# Redesigning an antibody Fv against a Campylobacter flavohemoprotein

The target was a truncated flavohemoprotein from Campylobacter jejuni subsp. doylei.

Target (residues named without a prefix): MTKEQIQIVKDCVPILQNNGKDLTKEFYRIMFNDYPEIKPMFNMEKQISGEQPEVLAMAILMAAKNIENLENMRSFVDKVAITHVNLGVKEEYYPIVGACLLKAIKNLLNPDETTLQAWEVAYGKIAEFYINIEKKLYDK

Starting Fv (H: for heavy, L: for light, each numbered sequentially): VH: QVQLKESGPDLVQPSQTLSLTCTVSGFSLTDYDVHWVRQPPGKGLEWVGTLYKIGVTKYNSALKSRLSISRDTSKNQVFLKLSSLETEDTAMYYCTRENFTLEEGGSFDYWGQGTSVTVSS VL: DIQMTQTTSSLSASLGDRVTFSCRASQDVYKLLNWYQQKPDGTVKLLIFYASKLHSGVPSRFSGSGSGTDYSLTIANLEQEDFATYFCQQLLSYPPTFGSGTKLEIK

All structures and binding effects here were computed rather than measured.

## 1. H:I54L/L:S93Y

In the starting design, H:I54 rested against I82 and L137, while L:S93 grazed N72 and S75. Replacing them with leucine and tyrosine severely impaired predicted binding.

The mutant could not be placed reliably, so its contacts offered no explanation. The starting design remained the template, meaning the best design so far.

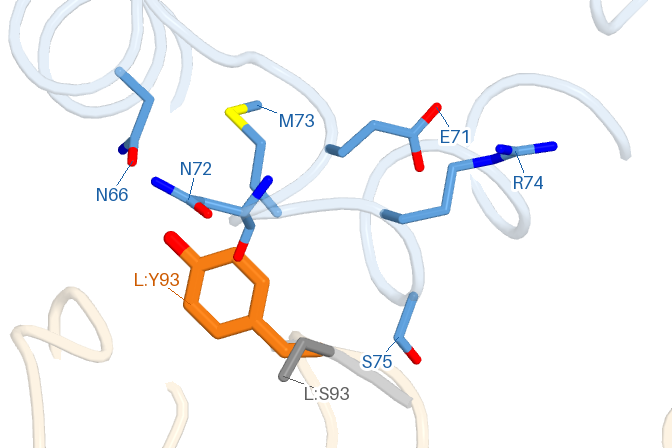
L:S93Y overlaid on the template's pose, with the old side chain gray, the new one orange and target residues, including N72 and S75, blue. In every panel, a dashed line is a polar contact in that particular model; the text follows the consensus of the predictions, so the two can differ.

## 2. L:Q27F/L:S93Y

L:Q27 only brushed N72, as did L:S93, which also skimmed S75. These replacements left the Fv a weaker predicted binder, and neither was kept.

Again the binding mode was uncertain. Both mutants carried L:S93Y, suggesting that tyrosine fitted poorly there, although it was never tested alone.

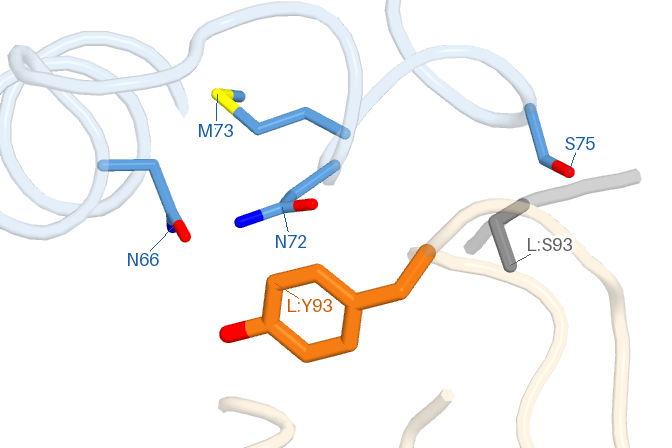
L:S93Y with target residues N66, N72, M73 and S75.

## 3. H:E104R

H:E104, in CDR-H3, made only marginal contact with V55. Under this charge reversal, the interface was predicted to become much stronger, and the mutant became the template.

H:R104 found no stable partner, so direct contacts did not explain the gain. Possibly, removing a negative charge eased the loop's approach to a stretch containing the acidic E51 and E54.

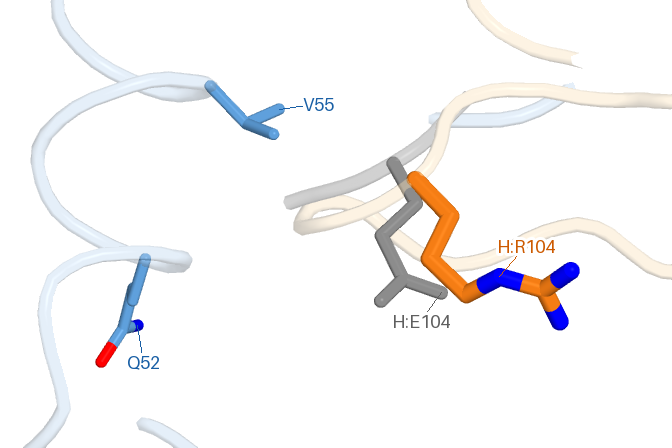
H:E104R with target residues Q52 and V55.

## 4. H:K58R/L:Y30F

H:K58, in CDR-H2, sat near the similarly charged R74. L:Y30, in CDR-L1, lay against M62 and K65 and hydrogen-bonded to N66. The replacements had no net effect on predicted binding, and the template stood.

H:R58 preserved the like-charge pairing. L:F30 lost the N66 bond but additionally reached M58 and L61. Elsewhere, H:L102 met T83 and L:Y50 met E54, while H:V56 left K140. Gains and losses may have cancelled.

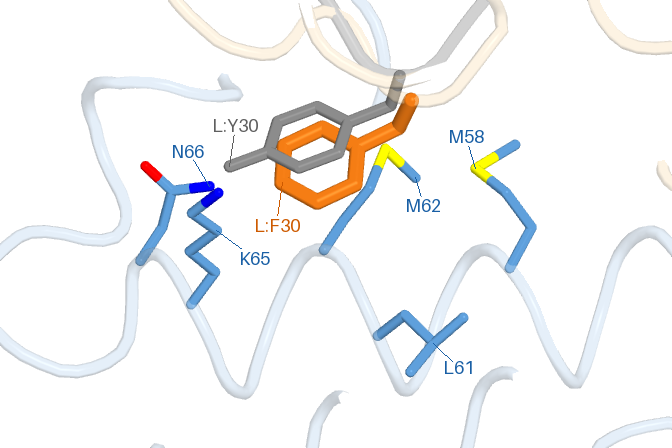
L:Y30F with target residues M58, L61, M62, K65 and N66.

## 5. H:K53N/H:V56A

In CDR-H2, H:K53 leaned on I82, and H:V56 on L137 and K140. Shortening both left a weaker binder in the prediction, so the pair was dropped.

H:N53 hydrogen-bonded to N86, H:D33 gained a salt bridge to K79, and H:K58 no longer lay close to R74. However, H:A56 scarcely reached K140. The nonpolar contact these positions gave up at I82 and L137 probably outweighed the polar gains.

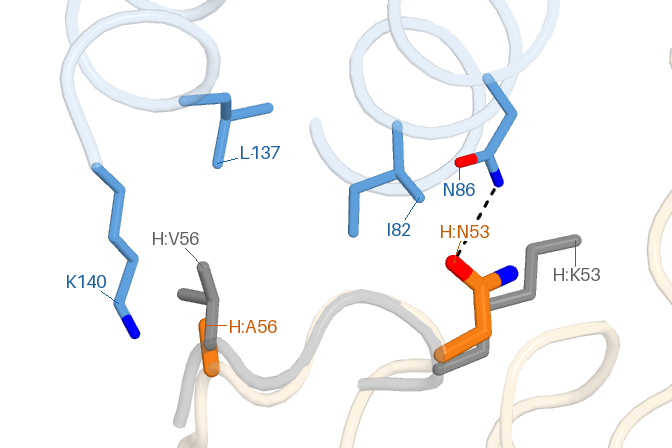
H:K53N/H:V56A with target residues I82, N86, L137 and K140.

## 6. L:L32E/L:L91Y

L:L32, in CDR-L1, sat against F76, and L:L91, in CDR-L3, lightly contacted S75, F76 and K79. With these replacements, the modelled interface became far weaker, and the template was retained.

No dependable structure emerged. Burying a carboxylate beside F76 would plausibly be costly, but crowding by the tyrosine could also have contributed.

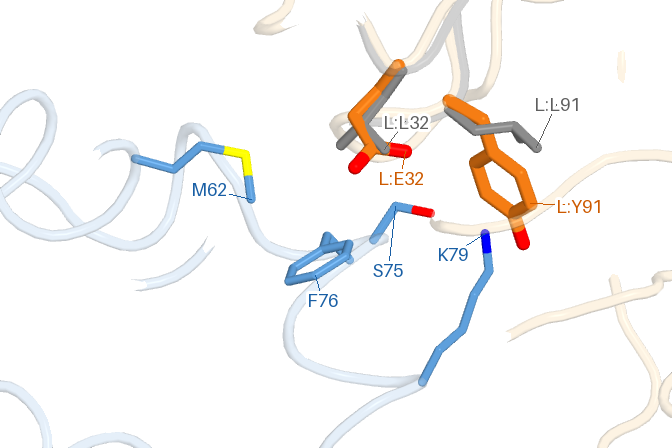
L:L32E/L:L91Y overlaid on the template's pose, with target residues M62, S75, F76 and K79.

## 7. H:V56K/L:S93T

H:V56 contacted L137 and K140, while L:S93 skimmed N72, R74 and S75. Changing them to lysine and threonine impaired predicted binding, and neither went forward.

H:K56 kept L137 and hydrogen-bonded to the K136 backbone but lost K140, while L:T93 stayed peripheral. Together with mutant 5, this hinted at a preference for valine at H:56, though both results involved a second replacement.

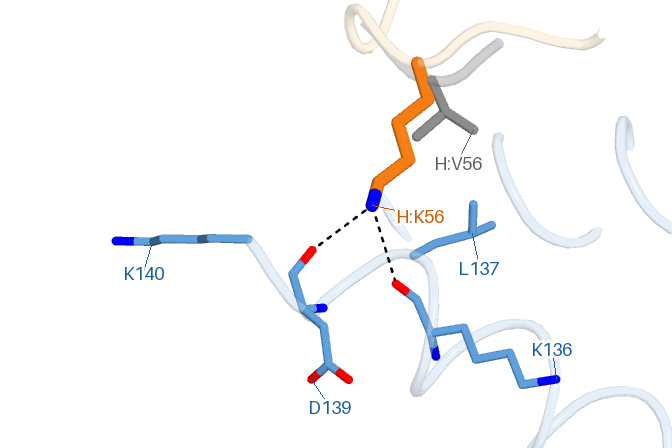
H:V56K with target residues K136, L137, D139 and K140.

## 8. H:L102Y/L:Y50G

H:L102, in CDR-H3, rested on V80, and L:Y50, in CDR-L2, just reached M58. The replacements left the Fv a weaker predicted binder and were discarded.

H:Y102 covered V55 and V80, while L:G50 had no lasting contact. H:D33 paired with K79 and H:Y52 with D78, but H:I54 lost L137, L:D28 its salt bridge to K65, and L:Y94 its bond to D78. These scattered changes suggested that the Fv had shifted to a poorer fit.

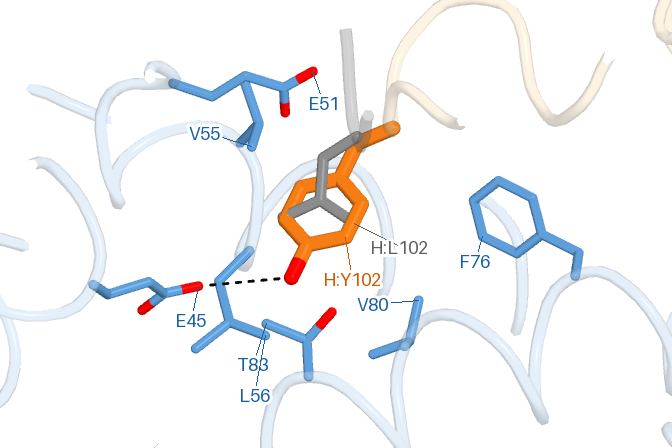
H:L102Y, with the old binder overlaid on the new pose and target residues including V55, F76, V80 and T83.

## 9. H:E103L/L:L92D

H:E103 lay along E51, Q52 and V55. L:L92 pressed against M73 and formed backbone hydrogen bonds with S75 and F76. Under these replacements, the interface was predicted to weaken drastically, so the template stayed.

The mutant's placement was too uncertain to interpret. One plausible cause was aspartate facing the nonpolar M73 and unsettling CDR-L3's backbone pairing, but H:E103L could not be excluded.

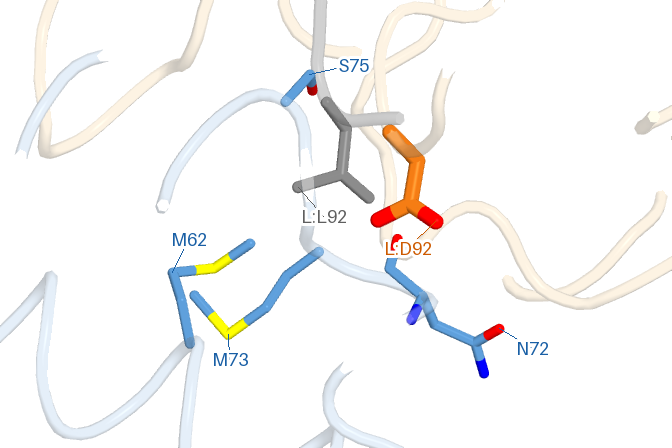
L:L92D with target residues M62, N72, M73 and S75.

## 10. H:G105P/L:Y30F

H:G105, in CDR-H3, had no consistent target contact, while L:Y30 still touched M62 and K65 and bonded to N66. Introducing proline and phenylalanine enhanced predicted binding, and both entered the template.

H:P105 settled against V55 and M58, and L:F30 kept M62 and K65 without the N66 bond. H:L102 also gained T83, H:E103 gained K46, and L:L32 gained M58. Since L:Y30F had brought no net gain in mutant 4, proline was the likelier contributor, perhaps by adding nonpolar surface and stiffening the loop.

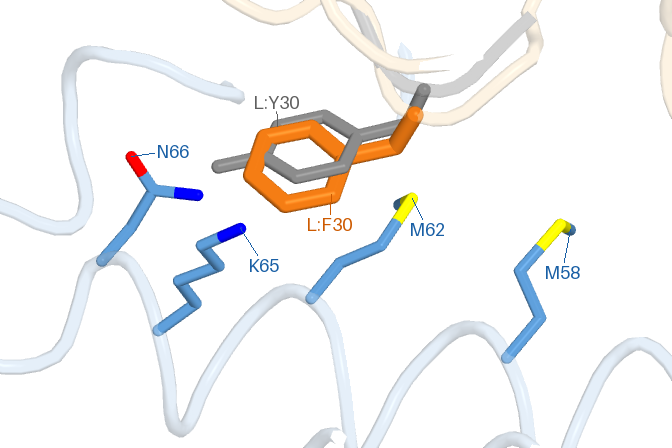
L:Y30F with target residues M58, M62, K65 and N66.

## 11. L:Y94W

L:Y94, in CDR-L3, lay across R74, S75 and D78 and hydrogen-bonded to D78. Tryptophan made the Fv a weaker binder in the calculation and was not kept.

L:W94 retained the hydrogen bond and the contacts with R74 and S75, but no longer nestled against D78. The larger ring probably matched this surface less well.

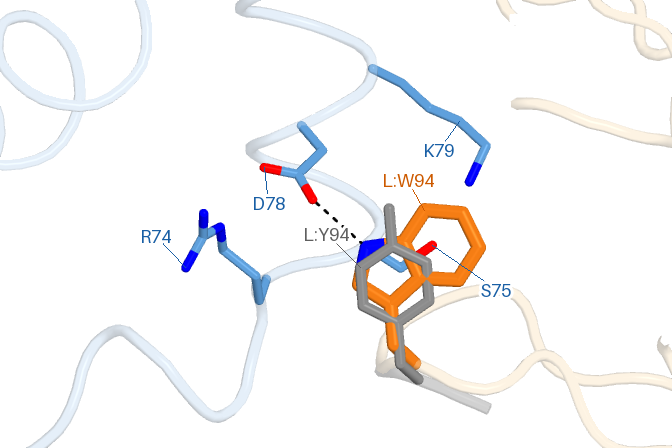
L:Y94W with target residues R74, S75, D78 and K79.

## 12. L:F30S/L:P96E

L:F30 rested on M62 and K65, whereas L:P96, in CDR-L3, had no regular partner. With serine and glutamate, the predicted interface became stronger, making this mutant the template.

L:S30 kept M62 and hydrogen-bonded to K65. L:E96 lay against S75, hydrogen-bonded to it and formed a salt bridge with K79. H:L102 gained backbone pairing with V55, although L:L32 lost M58. Charge complementarity at K79 was an attractive explanation, but neither replacement was isolated.

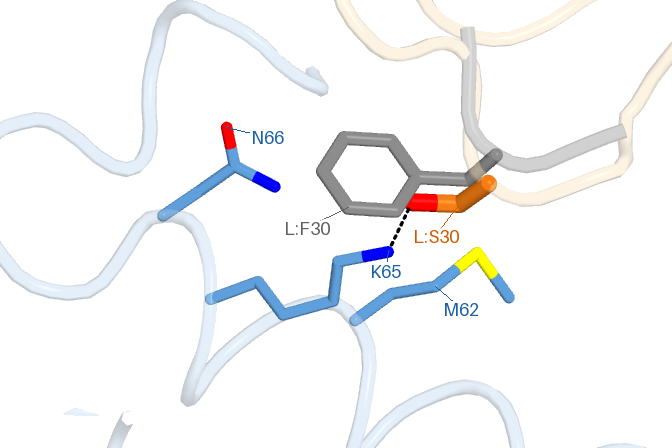
L:F30S with target residues M62, K65 and N66.

## 13. H:Y52R/L:Y94F

H:Y52, in CDR-H2, covered I82, and L:Y94 contacted R74, S75 and its hydrogen-bond partner D78. Replacing both greatly impaired computed binding, leaving the template unchanged.

No trustworthy complex was obtained. Arginine would bring charge to the nonpolar I82, and phenylalanine lacks the hydroxyl for bonding to D78, so either could have been responsible.

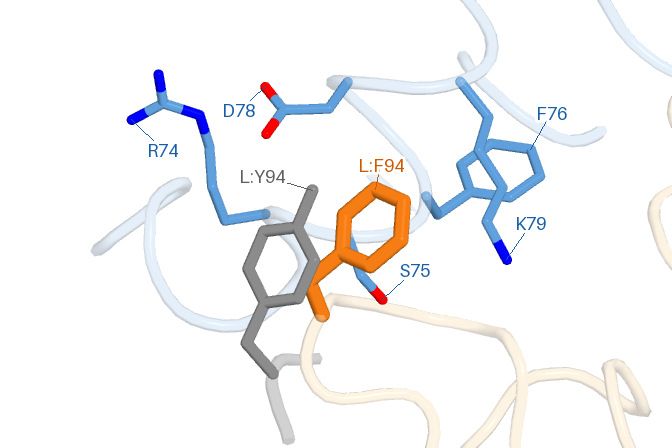
L:Y94F overlaid on the template's pose, with target residues including R74, S75 and D78.

## 14. H:T101A/L:F49T

H:T101, in CDR-H3, grazed V55, and the framework residue L:F49 made no persistent target contact. The replacements left an about equally good predicted binder and were not adopted.

H:A101 still grazed V55, and L:T49 remained unengaged. Both positions appeared to contribute little to the interface.

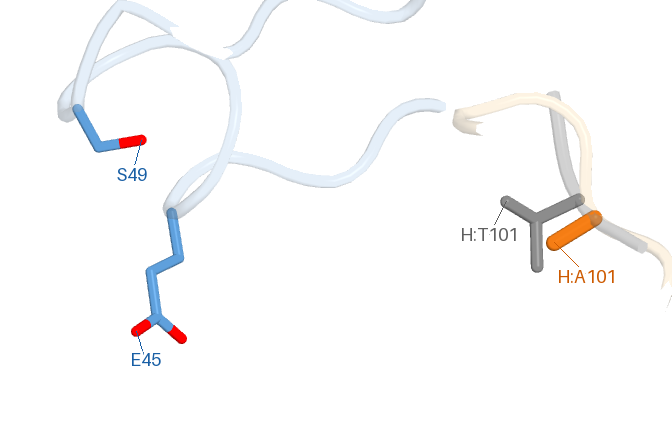
H:T101A with target residues E45 and S49.

## 15. H:Y52F/H:L102R

H:Y52 lay on I82, while H:L102 by now contacted F42, T83, H84 and L87 and paired with the V55 backbone. Under these replacements, the modelled interface became neither stronger nor weaker, and the template held.

H:F52 preserved the I82 contact, suggesting that the ring mattered more than the hydroxyl. H:R102 kept F42, L87 and the V55 pairing, and bonded to the M41 backbone. That may have offset its loss of T83 and H84, along with H:K53's bond to T83 and H:E103's contact with P53.

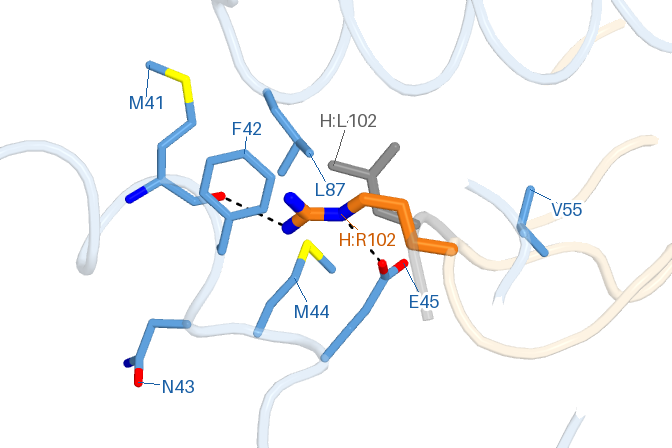
H:L102R with target residues including M41, F42, V55 and L87.

## 16. H:E103S/L:S93I

H:E103 lay against F42, K46 and P53, and L:S93 bonded to S75 through its backbone. Changing both had no net effect on expected binding, so neither was retained.

H:S103 merely brushed P53, E54 and V55, while L:I93 traded the S75 bond for contact with N72. Unless the effects cancelled, the glutamate was dispensable, and L:93 could accept some added bulk in this template.

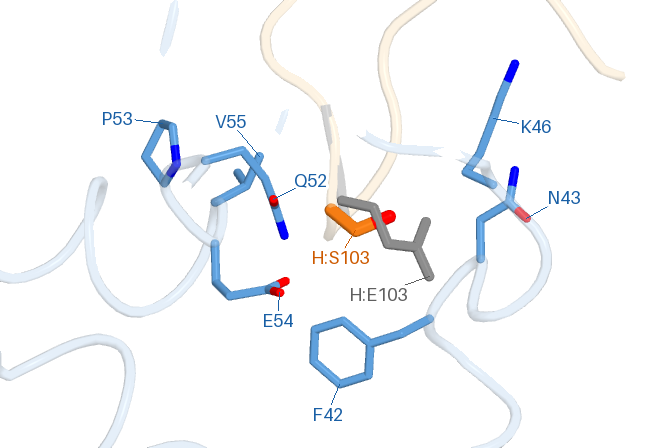
H:E103S with target residues including F42, K46, P53, E54 and V55.

## 17. H:R104K/L:L91V

H:R104 only skimmed V55, and L:L91 hydrogen-bonded to S75 through its backbone. These conservative replacements left a comparable predicted binder, and the template was kept.

Both contacts persisted, as might be expected of a marginal touch and a main-chain bond. Lysine's apparent equivalence fitted the idea that charge mattered more than shape at H:104.

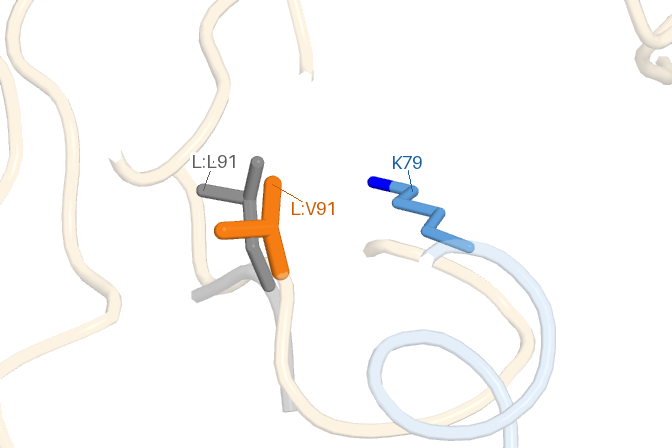
L:L91V with target residue K79.

## The final design and what this target wants

The overall best was mutant 12, carrying H:E104R/H:G105P/L:Y30S/L:P96E. It was predicted to bind far better than the starting Fv, with a confidently modelled interface.

Final Fv: VH: QVQLKESGPDLVQPSQTLSLTCTVSGFSLTDYDVHWVRQPPGKGLEWVGTLYKIGVTKYNSALKSRLSISRDTSKNQVFLKLSSLETEDTAMYYCTRENFTLERPGSFDYWGQGTSVTVSS VL: DIQMTQTTSSLSASLGDRVTFSCRASQDVSKLLNWYQQKPDGTVKLLIFYASKLHSGVPSRFSGSGSGTDYSLTIANLEQEDFATYFCQQLLSYPETFGSGTKLEIK

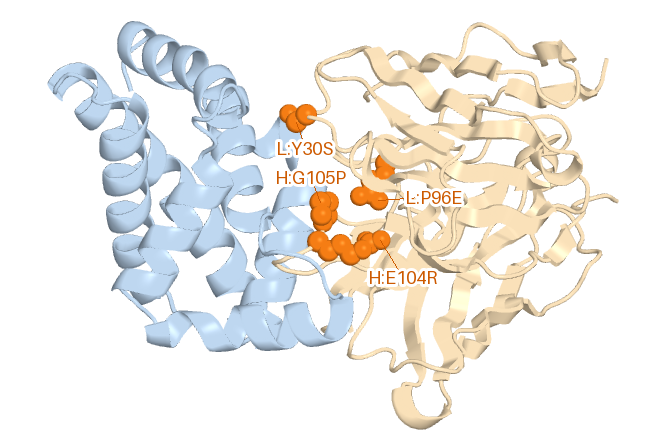
The final complex, with the target pale blue, the binder pale orange and side chains that differ from the start as orange spheres.

The predictions favored a binder centred on the helical stretch from M73 to L87. Its nonpolar residues were met by hydrophobic side chains: L:L92 at M73, L:L32 and H:F100 at F76, an aromatic H:52 and H:I54 at I82, and H:I54 and H:V56 at nearby L137. Its polar residues were matched by the CDR-L3 backbone at S75, tyrosine at L:94 for D78, and the acidic H:E98 and L:E96 at K79.

Around that core, they favored a positive residue over glutamate at H:104, the only gain traced to a single replacement. Proline at H:105, beside M58, and serine at L:30, joining L:D28 at K65, each belonged to a favorable pair. H:101, H:102, H:103, L:49, L:91 and L:93 tolerated certain replacements without predicted benefit.

The predictions argued directly against tryptophan at L:94. With less certainty, because the replacements came in pairs, they also disfavored charge at L:32, L:92 or H:52, tyrosine at L:91 or L:93, removing the L:Y94 hydroxyl, and giving up CDR-H2's nonpolar contacts for hydrogen bonds.